The target was a bacterial protein containing a carboxymuconolactone decarboxylase-like domain. Its site was a helical surface on which a largely hydrophobic patch, bordered by charged residues, lay beside a stretch rich in arginine and lysine. The binder was a nanobody that met this surface mainly through CDR3, with further contacts from CDR1, CDR2 and the framework.

Target sequence: MSDTPDVAYLPDIYLGIRDRYPQVADALDGLGRAGEQAGPLDEREQRLTTLGIAVGALAKGAVRSNVRKALGVGCTAEEIRHVAVLAITTAGFPSAVAAMGWIDDVLAEEA

Starting nanobody: QVQLQESGGGLVQPGGSLRLSCAASGFIFSKYWMSWVRQAPEKGLEWVSTINQDGDETYYKDSVKGRFTVSRDNAKNTLYLQMNSLKPEDAAQYYCARDGLTDDDFGFGGIDLRGQGTQVTVSS

Predicted starting complex, target first:
């Protein structure tokens, strides 16, 4: 098994939780909405911020997912790449380069 | 502004059919997984169905499999739910939502509800 779950299985697991545990799913959704509404950042700002958090955590799937979400709200490729550049001095150069690679892969897929 | 507007609800008899629509604007529709959820009186939100960004993968709660079909038209920024063989337990307010899932990671982004929903009533 790879060091991350197979992408083909993740939606079934997540959606199975929503079907079997709707109260937990409601709580999860409520927490997400509360976080998004808790302060002044707009959706674009939130997407770039959560991308930066994923880069700092060096979580490949989360980085790729947040690139797609940022594109979905109109963030530009240059803005998205800039997030990884900021990681050079905050998360370290090797981690930032790995994240740049993941970012570039998604940007190429969406081109 | 992100907007989701549901329509197509109504009153049907058991065994009947309805087709719900959801018009999306204010975001790039084709880059999001989309979901249908529903809420009956005094109940929590209940997940019904999810479709990926291209429309080639669909997911259903067990109780609606074989009866409901989710689809999307990315050129029209519209999400659909075809509901056949409707049962009284399907009666609810139906909402469409952006889903936090992607091909790469499911995260906890959750269901992003923006509309008023559309009422489905099934009378015996």
């Amino acid at each position: 098994m790879s060091d991350t779950p197979d992408v083909a299985y993740l939606p079934d697991i997540y959606l199975g939780i929503r079907d079997r545990y709707p109260q937990v799913a409601d709580a999860l959704d409520g927490l997400g909405r509360a976080g998004e509404q808790a302060g002044p950042l707009d959706e674009r700002e939130q997407r770039l911020t959560t991308l930066g958090i994923a880069v700092g955590a060096l979580a490949k799937g989360a980085v790729r997912s947040n690139v797609r979400k940022a594109l979905g709200v109109g963030c530009t490729a240059e803005e998205i790449r800039h997030v990884a550049v900021l990681a050079i001095t905050t998360a370290g150069f090797p981690s930032a380069v790995a994240a740049m690679g993941w970012i570039d892969d998604v940007l190429a897929e969406e081109a | 502004q992100v907007q989701l507007q549901e329509s197509g609800g109504g009153l049907v008899q058991p065994g009947g059919s309805l087709r719900l629509s959801c018009a999306a604007s204010g975001f790039i529709f084709s880059k999001y997984w989309m979901s249908w959820v529903r809420q009956a009186p005094e109940k929590g939100l209940e997940w019904v169905s999810t479709i990926n960004q291209d429309g080639d993968e669909t997911y259903y709660k067990d109780s609606v499999k074989g009866r409901f079909t989710v689809s999307r038209d990315n050129a029209k920024n519209t999400l659909y739910l075809q509901m056949n063989s409707l049962k009284p337990e399907d009666a609810a307010q139906y909402y469409c939502a952006r889903d936090g899932l992607t091909d790469d990671d499911f995260g906890f982004g959750g269901i992003d509800l923006r509309g008023q929903g559309t009422q489905v009533t099934v009378s015996s």

Residues were numbered sequentially along each chain, not by an antibody scheme. All structures and statements about binding came from prediction, and none was checked by experiment. Each mutant was made from the best design so far and compared with it.

The first mutant carried T50→A in CDR2, where the threonine had rested against L15 of the target. Computed binding went down, and the change was dropped. The alanine still reached L15, but its lone methyl group probably covered the leucine less well than the branched threonine had.

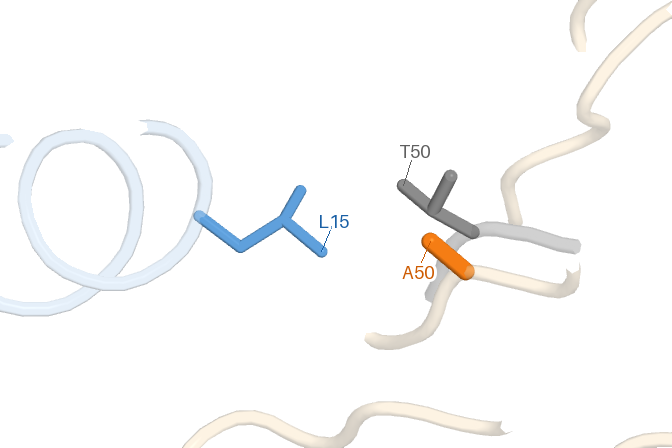
The change T50→A beside target L15, with the old side chain in gray, the new one in orange and the target in blue. Dashes in these pictures mark polar contacts in a single prediction; the text goes by what most predictions agree on, which may be fewer bonds.

In CDR3, D104→P replaced an aspartate that had touched target G61 and formed salt bridges with target R64 and R68. The change was predicted to be harmful and was discarded. The complex could not be modelled reliably, leaving the new contacts unknown. Proline has no charge and restricts the backbone, and either property might have been responsible.

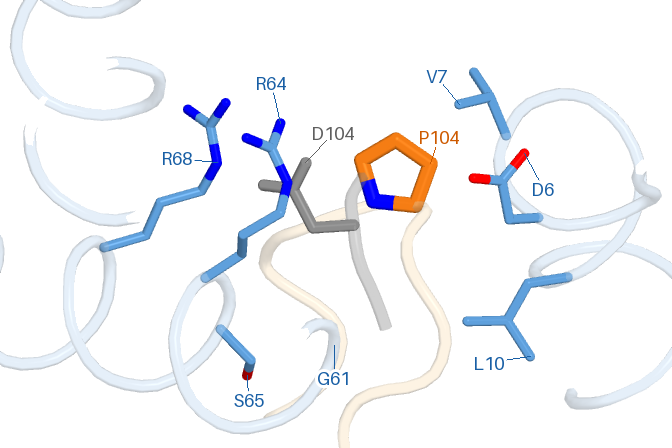
D104→P with target residues including G61, R64, S65 and R68.

I28→K introduced a positive charge into CDR1. The isoleucine had lain against target G72, and the two backbones had shared a hydrogen bond. This mutant lowered computed binding, so the isoleucine stayed. No trustworthy placement of the nanobody emerged, and the loss could not be traced to particular contacts.

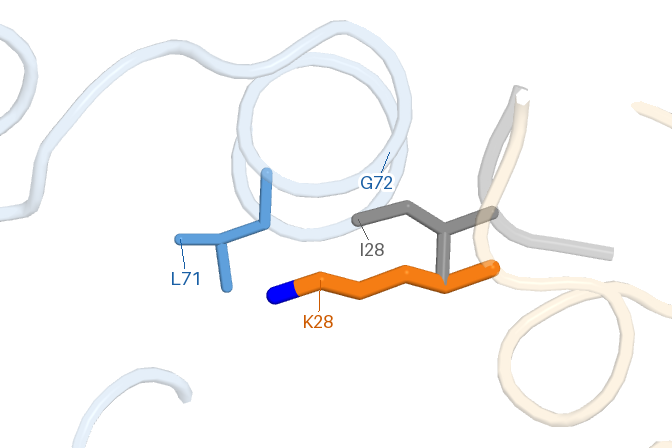
I28→K near target L71 and G72.

D104→S put a small, neutral side chain in place of the aspartate that bridged target R64 and R68. Computed binding fell, and the aspartate was retained. The serine only grazed target G61 and A62, while binder D103 took up a salt bridge with R68, apparently without making up the loss. Together with the proline result, this suggested that the arginines favored a negative charge at position 104.

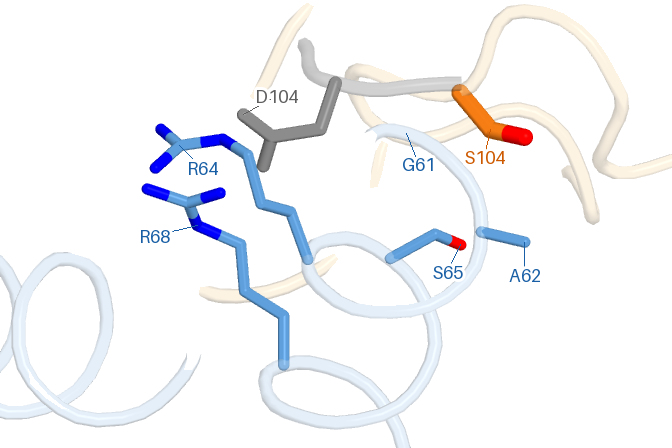
D104→S among target G61, A62, R64, S65 and R68.

Nearby in CDR3, T102→D altered a threonine that had hydrogen bonded to target S65 and leaned on both S65 and K69. Computed binding went up, and the mutant became the best design so far. The aspartate preserved the bond to S65 and added salt bridges to target R68 and K69, although a backbone hydrogen bond from binder L45 to target D26 disappeared. The gain probably came from matching a basic surface with a carboxylate that could still accept the serine's hydrogen bond.

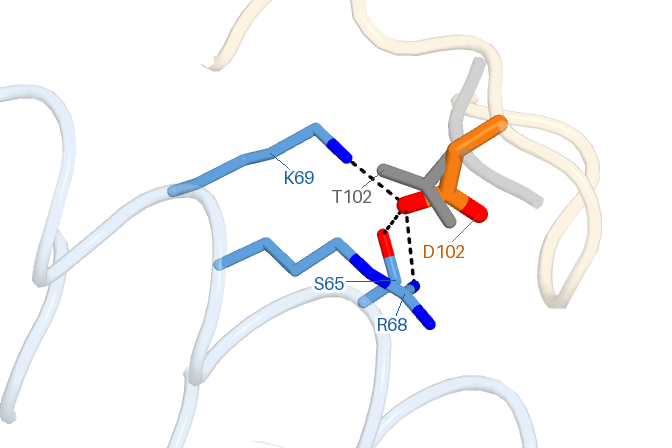
T102→D with target S65, R68 and K69.

I111→W enlarged a CDR3 residue that had sat against target R18 and D29. It was predicted to be harmful and was not carried forward. The tryptophan still touched R18, and its backbone hydrogen bonded to target R33, but it no longer packed against D29. Binder K31 also lost contact with target L71, so the bulky ring may have disturbed the fit beyond its own position.

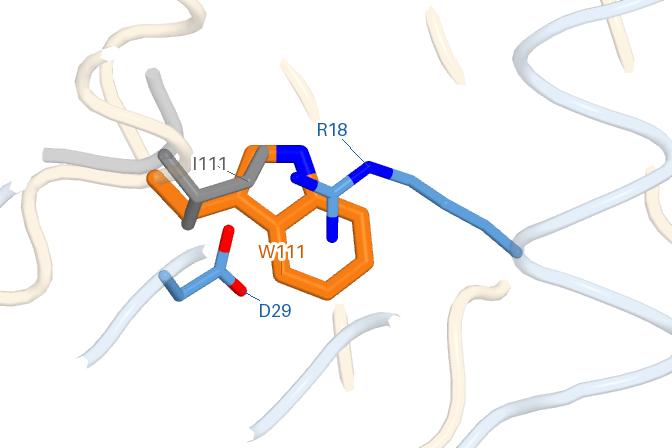
I111→W beside target R18 and D29.

At the base of CDR3, R98→Y exchanged an arginine that had formed a salt bridge with target E43 for an uncharged ring. Computed binding dropped sharply, and the arginine was kept. The tyrosine made only glancing contact with target R68, K69 and G72, and the nanobody shifted, with its V2 replacing its I28 against G72. The salt bridge had probably helped to hold the whole binder in position.

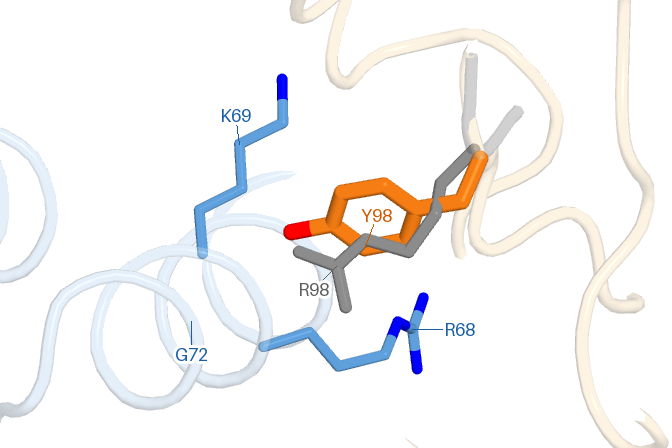
R98→Y with target R68, K69 and G72, the old binder superimposed on the new pose.

The next mutant, F108→W, changed a CDR3 phenylalanine whose packing partner had been target L28. The change was predicted to be helpful and was adopted. The tryptophan held on to L28, extended across target I17, R18 and A25, and hydrogen bonded to target D29. Indole offers a broader face than a phenyl ring, along with an NH donor, which seemed to suit a hydrophobic patch with an acidic edge.

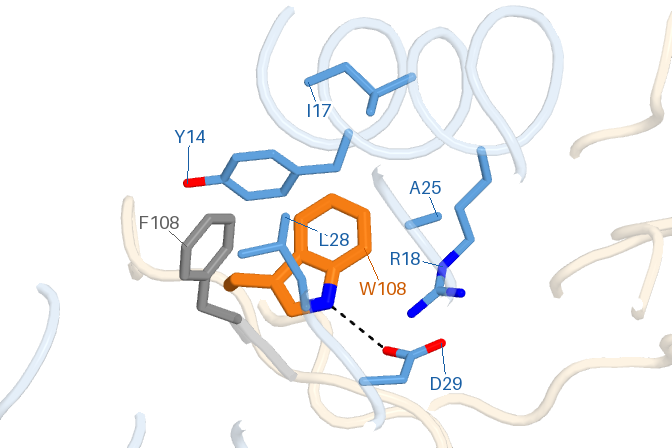
F108→W among target Y14, I17, R18, A25, L28 and D29.

L101→F placed an aromatic ring where a CDR3 leucine had touched target P11, Y14 and L15. Computed binding rose, making this the best design so far. The phenylalanine remained against P11 and Y14 and traded L15 for target L10. Its neighbors also gained contacts: binder D99 packed against Y14 and hydrogen bonded to it, and binder D103 met P11. The benefit may therefore have come as much from the settling of the loop as from the ring itself.

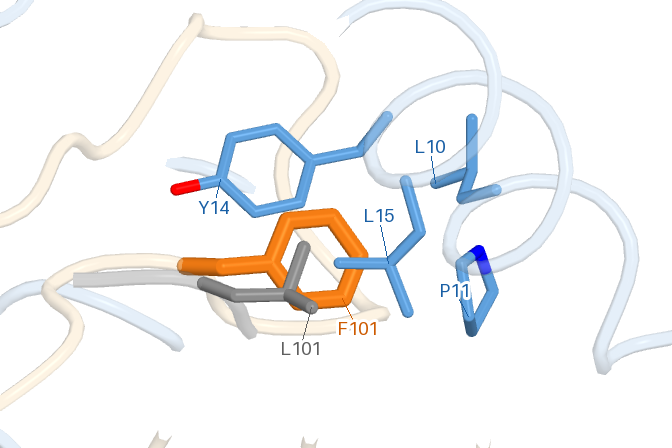
L101→F with target L10, P11, Y14 and L15.

D103→W then replaced the aspartate that had just come to lie against target P11. Computed binding went down, and the change was set aside. The tryptophan touched target V7 instead, and binder D62 again approached the like-charged target D19. The larger side chain seemed merely to exchange one contact for another, while removing an acid from a loop that faced basic residues.

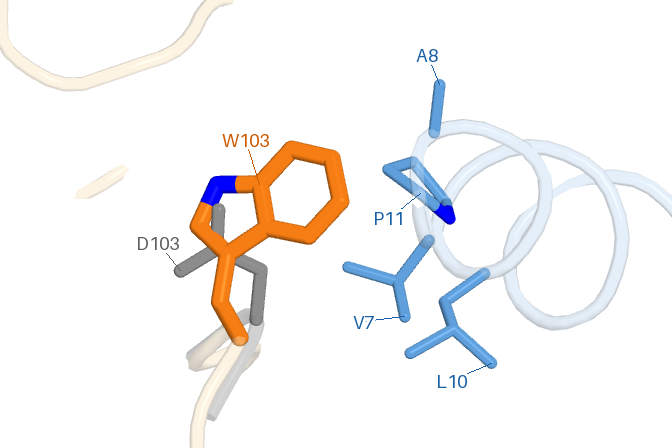
D103→W near target V7, A8, L10 and P11.

In CDR1, Y32→F removed the hydroxyl from a tyrosine that rested on target G72. The prediction marked this change as helpful, and it was carried forward. The phenylalanine lay against target K69 as well as G72. The tyrosine's initial hydrogen bond to the K69 backbone had already disappeared by this stage, so the hydroxyl may have been an unpartnered polar group whose removal let the ring sit closer.

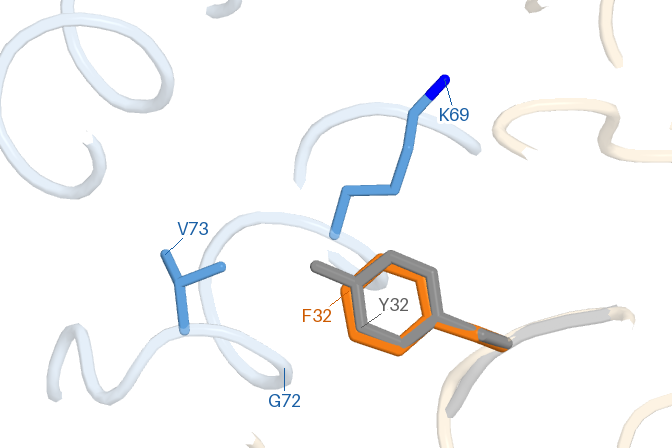
Y32→F beside target K69, G72 and V73.

F27→Y added a hydroxyl to another CDR1 ring, one that only brushed target G72. Computed binding was essentially unchanged, and the phenylalanine stayed. The tyrosine was just as marginal to the interface, which probably explained the tolerance, and the small rearrangements elsewhere had no evident net effect.

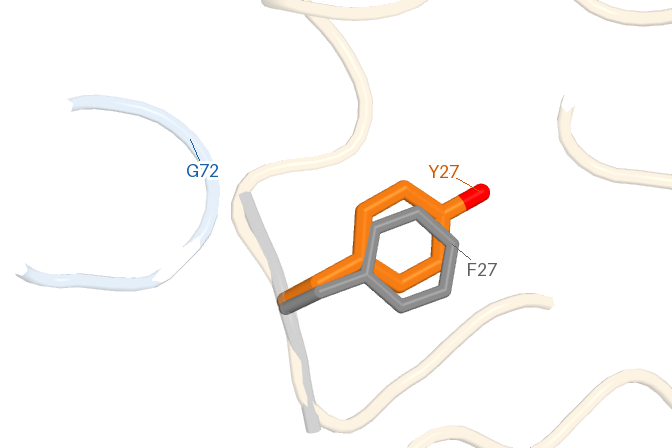
F27→Y near target G72.

W108→F restored the original residue at a position where the tryptophan now touched target Y14, I17, R18, A25 and L28 and hydrogen bonded to target D29. The reversal was predicted to be very harmful, and the tryptophan remained. Of those partners the phenylalanine kept only L28, and the backbone of binder G110 lost its hydrogen bond to Y14. The exchange had thus favored tryptophan in both directions and in different backgrounds, supporting the inference that its breadth and polar NH suited this patch.

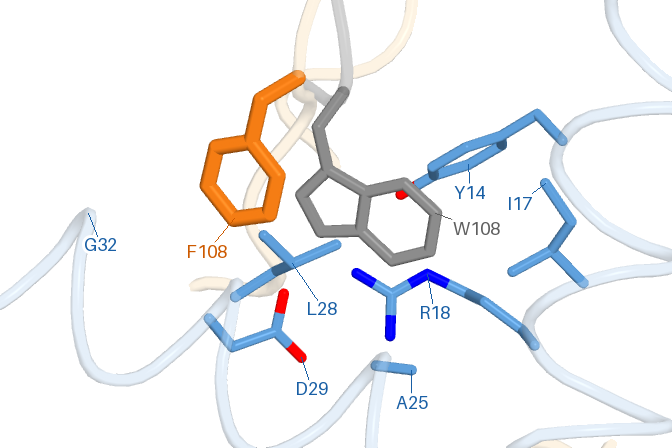
W108→F among target residues including Y14, I17, R18, A25, L28 and D29.

G110→I gave a branched side chain to the CDR3 glycine whose backbone bonded to target Y14. Computed binding declined, so the glycine was retained. The isoleucine reached target G32, and the bond to Y14 passed to binder G109. Glycine permits backbone angles that isoleucine disfavors, and the loop may have paid more to rearrange than the new contact returned.

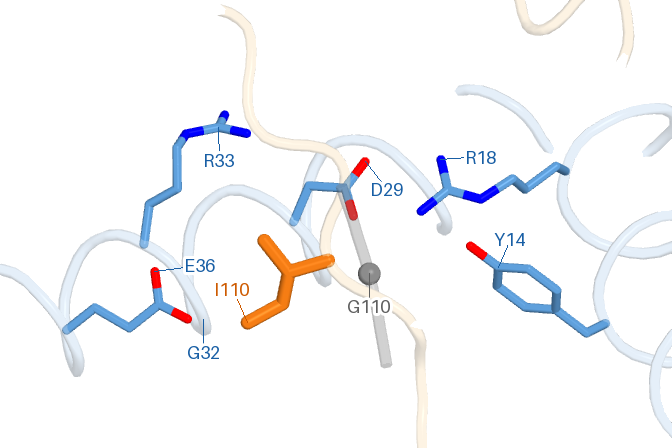
G110→I with target Y14, R18, D29, G32, R33 and E36.

F101→Y added a hydroxyl to the ring that lay against target L10, P11 and Y14. The change was predicted to be harmless but offered no advantage, and it was not adopted. The tyrosine kept the same partners without forming a hydrogen bond to the target, while binder F32 and D103 lost their respective contacts with target K69 and P11. The aromatic ring appeared to be the feature that mattered.

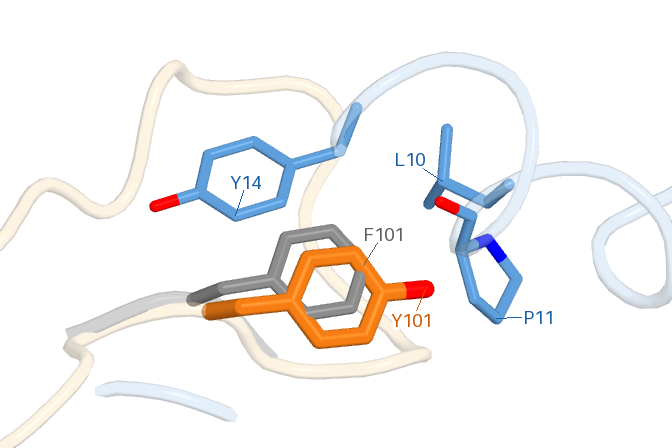
F101→Y beside target L10, P11 and Y14.

D99→S shortened and neutralized the CDR3 aspartate that packed against target Y14 and hydrogen bonded to it. Computed binding fell steeply, and the mutant was discarded. The serine lost Y14 and scarcely reached target K69. Along the loop, binder F101, D103 and D105 parted from target L10, P11 and S65, respectively, suggesting that the aspartate had helped to organize much of CDR3.

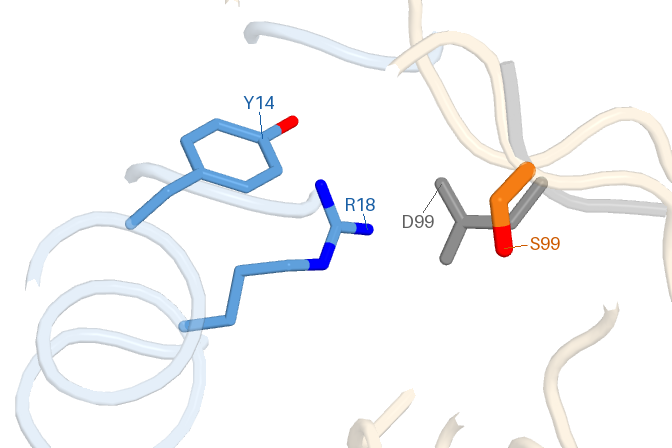
D99→S with target Y14 and R18.

D99→P replaced the same partner of target Y14 with a rigid ring. This too was predicted to be very harmful, and the aspartate stayed. The proline made only faint contact with target K69, and binder T50, F101 and D102 lost their packing against target L15, L10 and S65, respectively. Since such different replacements both cost so much, the likeliest cause was the missing carboxylate and its bond to Y14.

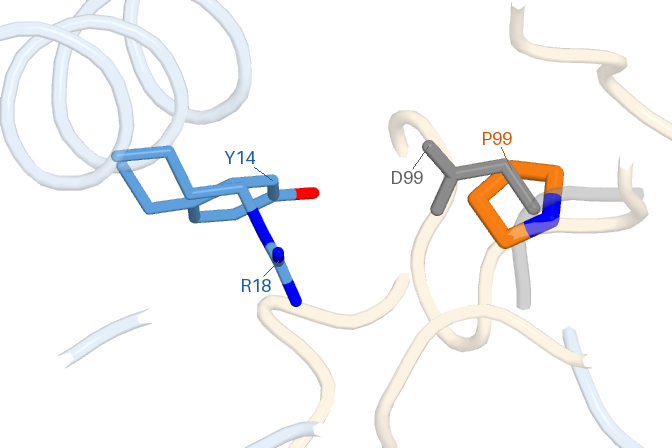
D99→P with target Y14 and R18.

K31→E reversed the charge of a CDR1 lysine that had touched target G72 and formed a salt bridge with target E110. Computed binding went down, and the lysine was kept. The glutamate still met G72 but placed its negative charge close to E110, presumably turning an attraction into a repulsion.

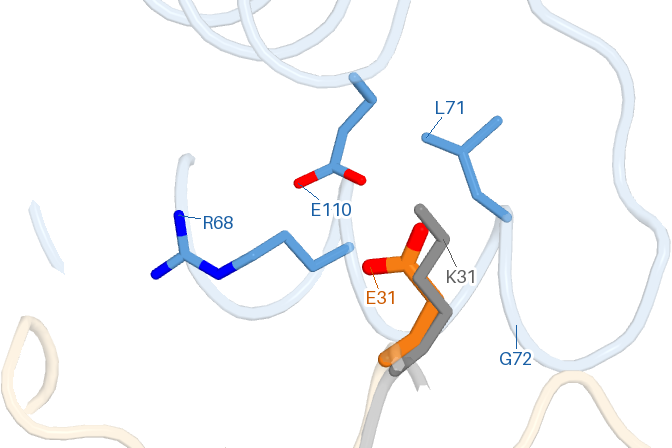
K31→E among target R68, L71, G72 and E110.

The best design overall combined Y32→F, L101→F, T102→D and F108→W. Its computed binding was far above that of the starting nanobody, and its interface was modelled with confidence.

Final nanobody: QVQLQESGGGLVQPGGSLRLSCAASGFIFSKFWMSWVRQAPEKGLEWVSTINQDGDETYYKDSVKGRFTVSRDNAKNTLYLQMNSLKPEDAAQYYCARDGFDDDDFGWGGIDLRGQGTQVTVSS

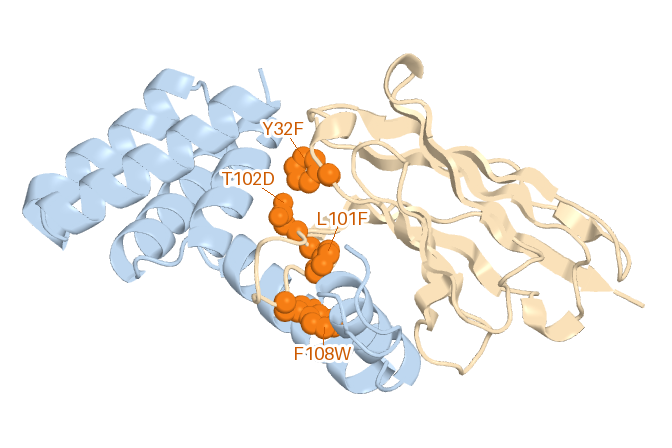
The whole final complex, with the target in pale blue, the binder in pale orange and the side chains that differ from the start as orange spheres.

Taken together, the predictions favored a binder whose CDR3 offered different chemistry to the two parts of the site. Against the largely hydrophobic surface from target L10 to L28, they favored aromatic side chains. Phenylalanine and tyrosine served about equally at binder position 101, whereas position 108 called for tryptophan, which could also hydrogen bond to target D29. Against the basic stretch of target R64, R68 and K69, they favored aspartates at binder positions 102 and 104. An aspartate at position 99, bonded to target Y14, appeared to support the loop as a whole.

Around this core, the predictions favored positive residues at binder positions 98 and 31, opposite target E43 and E110, and phenylalanine over tyrosine at position 32. They disfavored removing or reversing paired charges, trimming binder T50 to alanine, placing lysine at position 28, and introducing proline at 99 or 104. Added bulk was also disfavored at binder positions 103, 110 and 111. A larger ring was predicted to help where it kept most of its existing partners and extended the interface around them.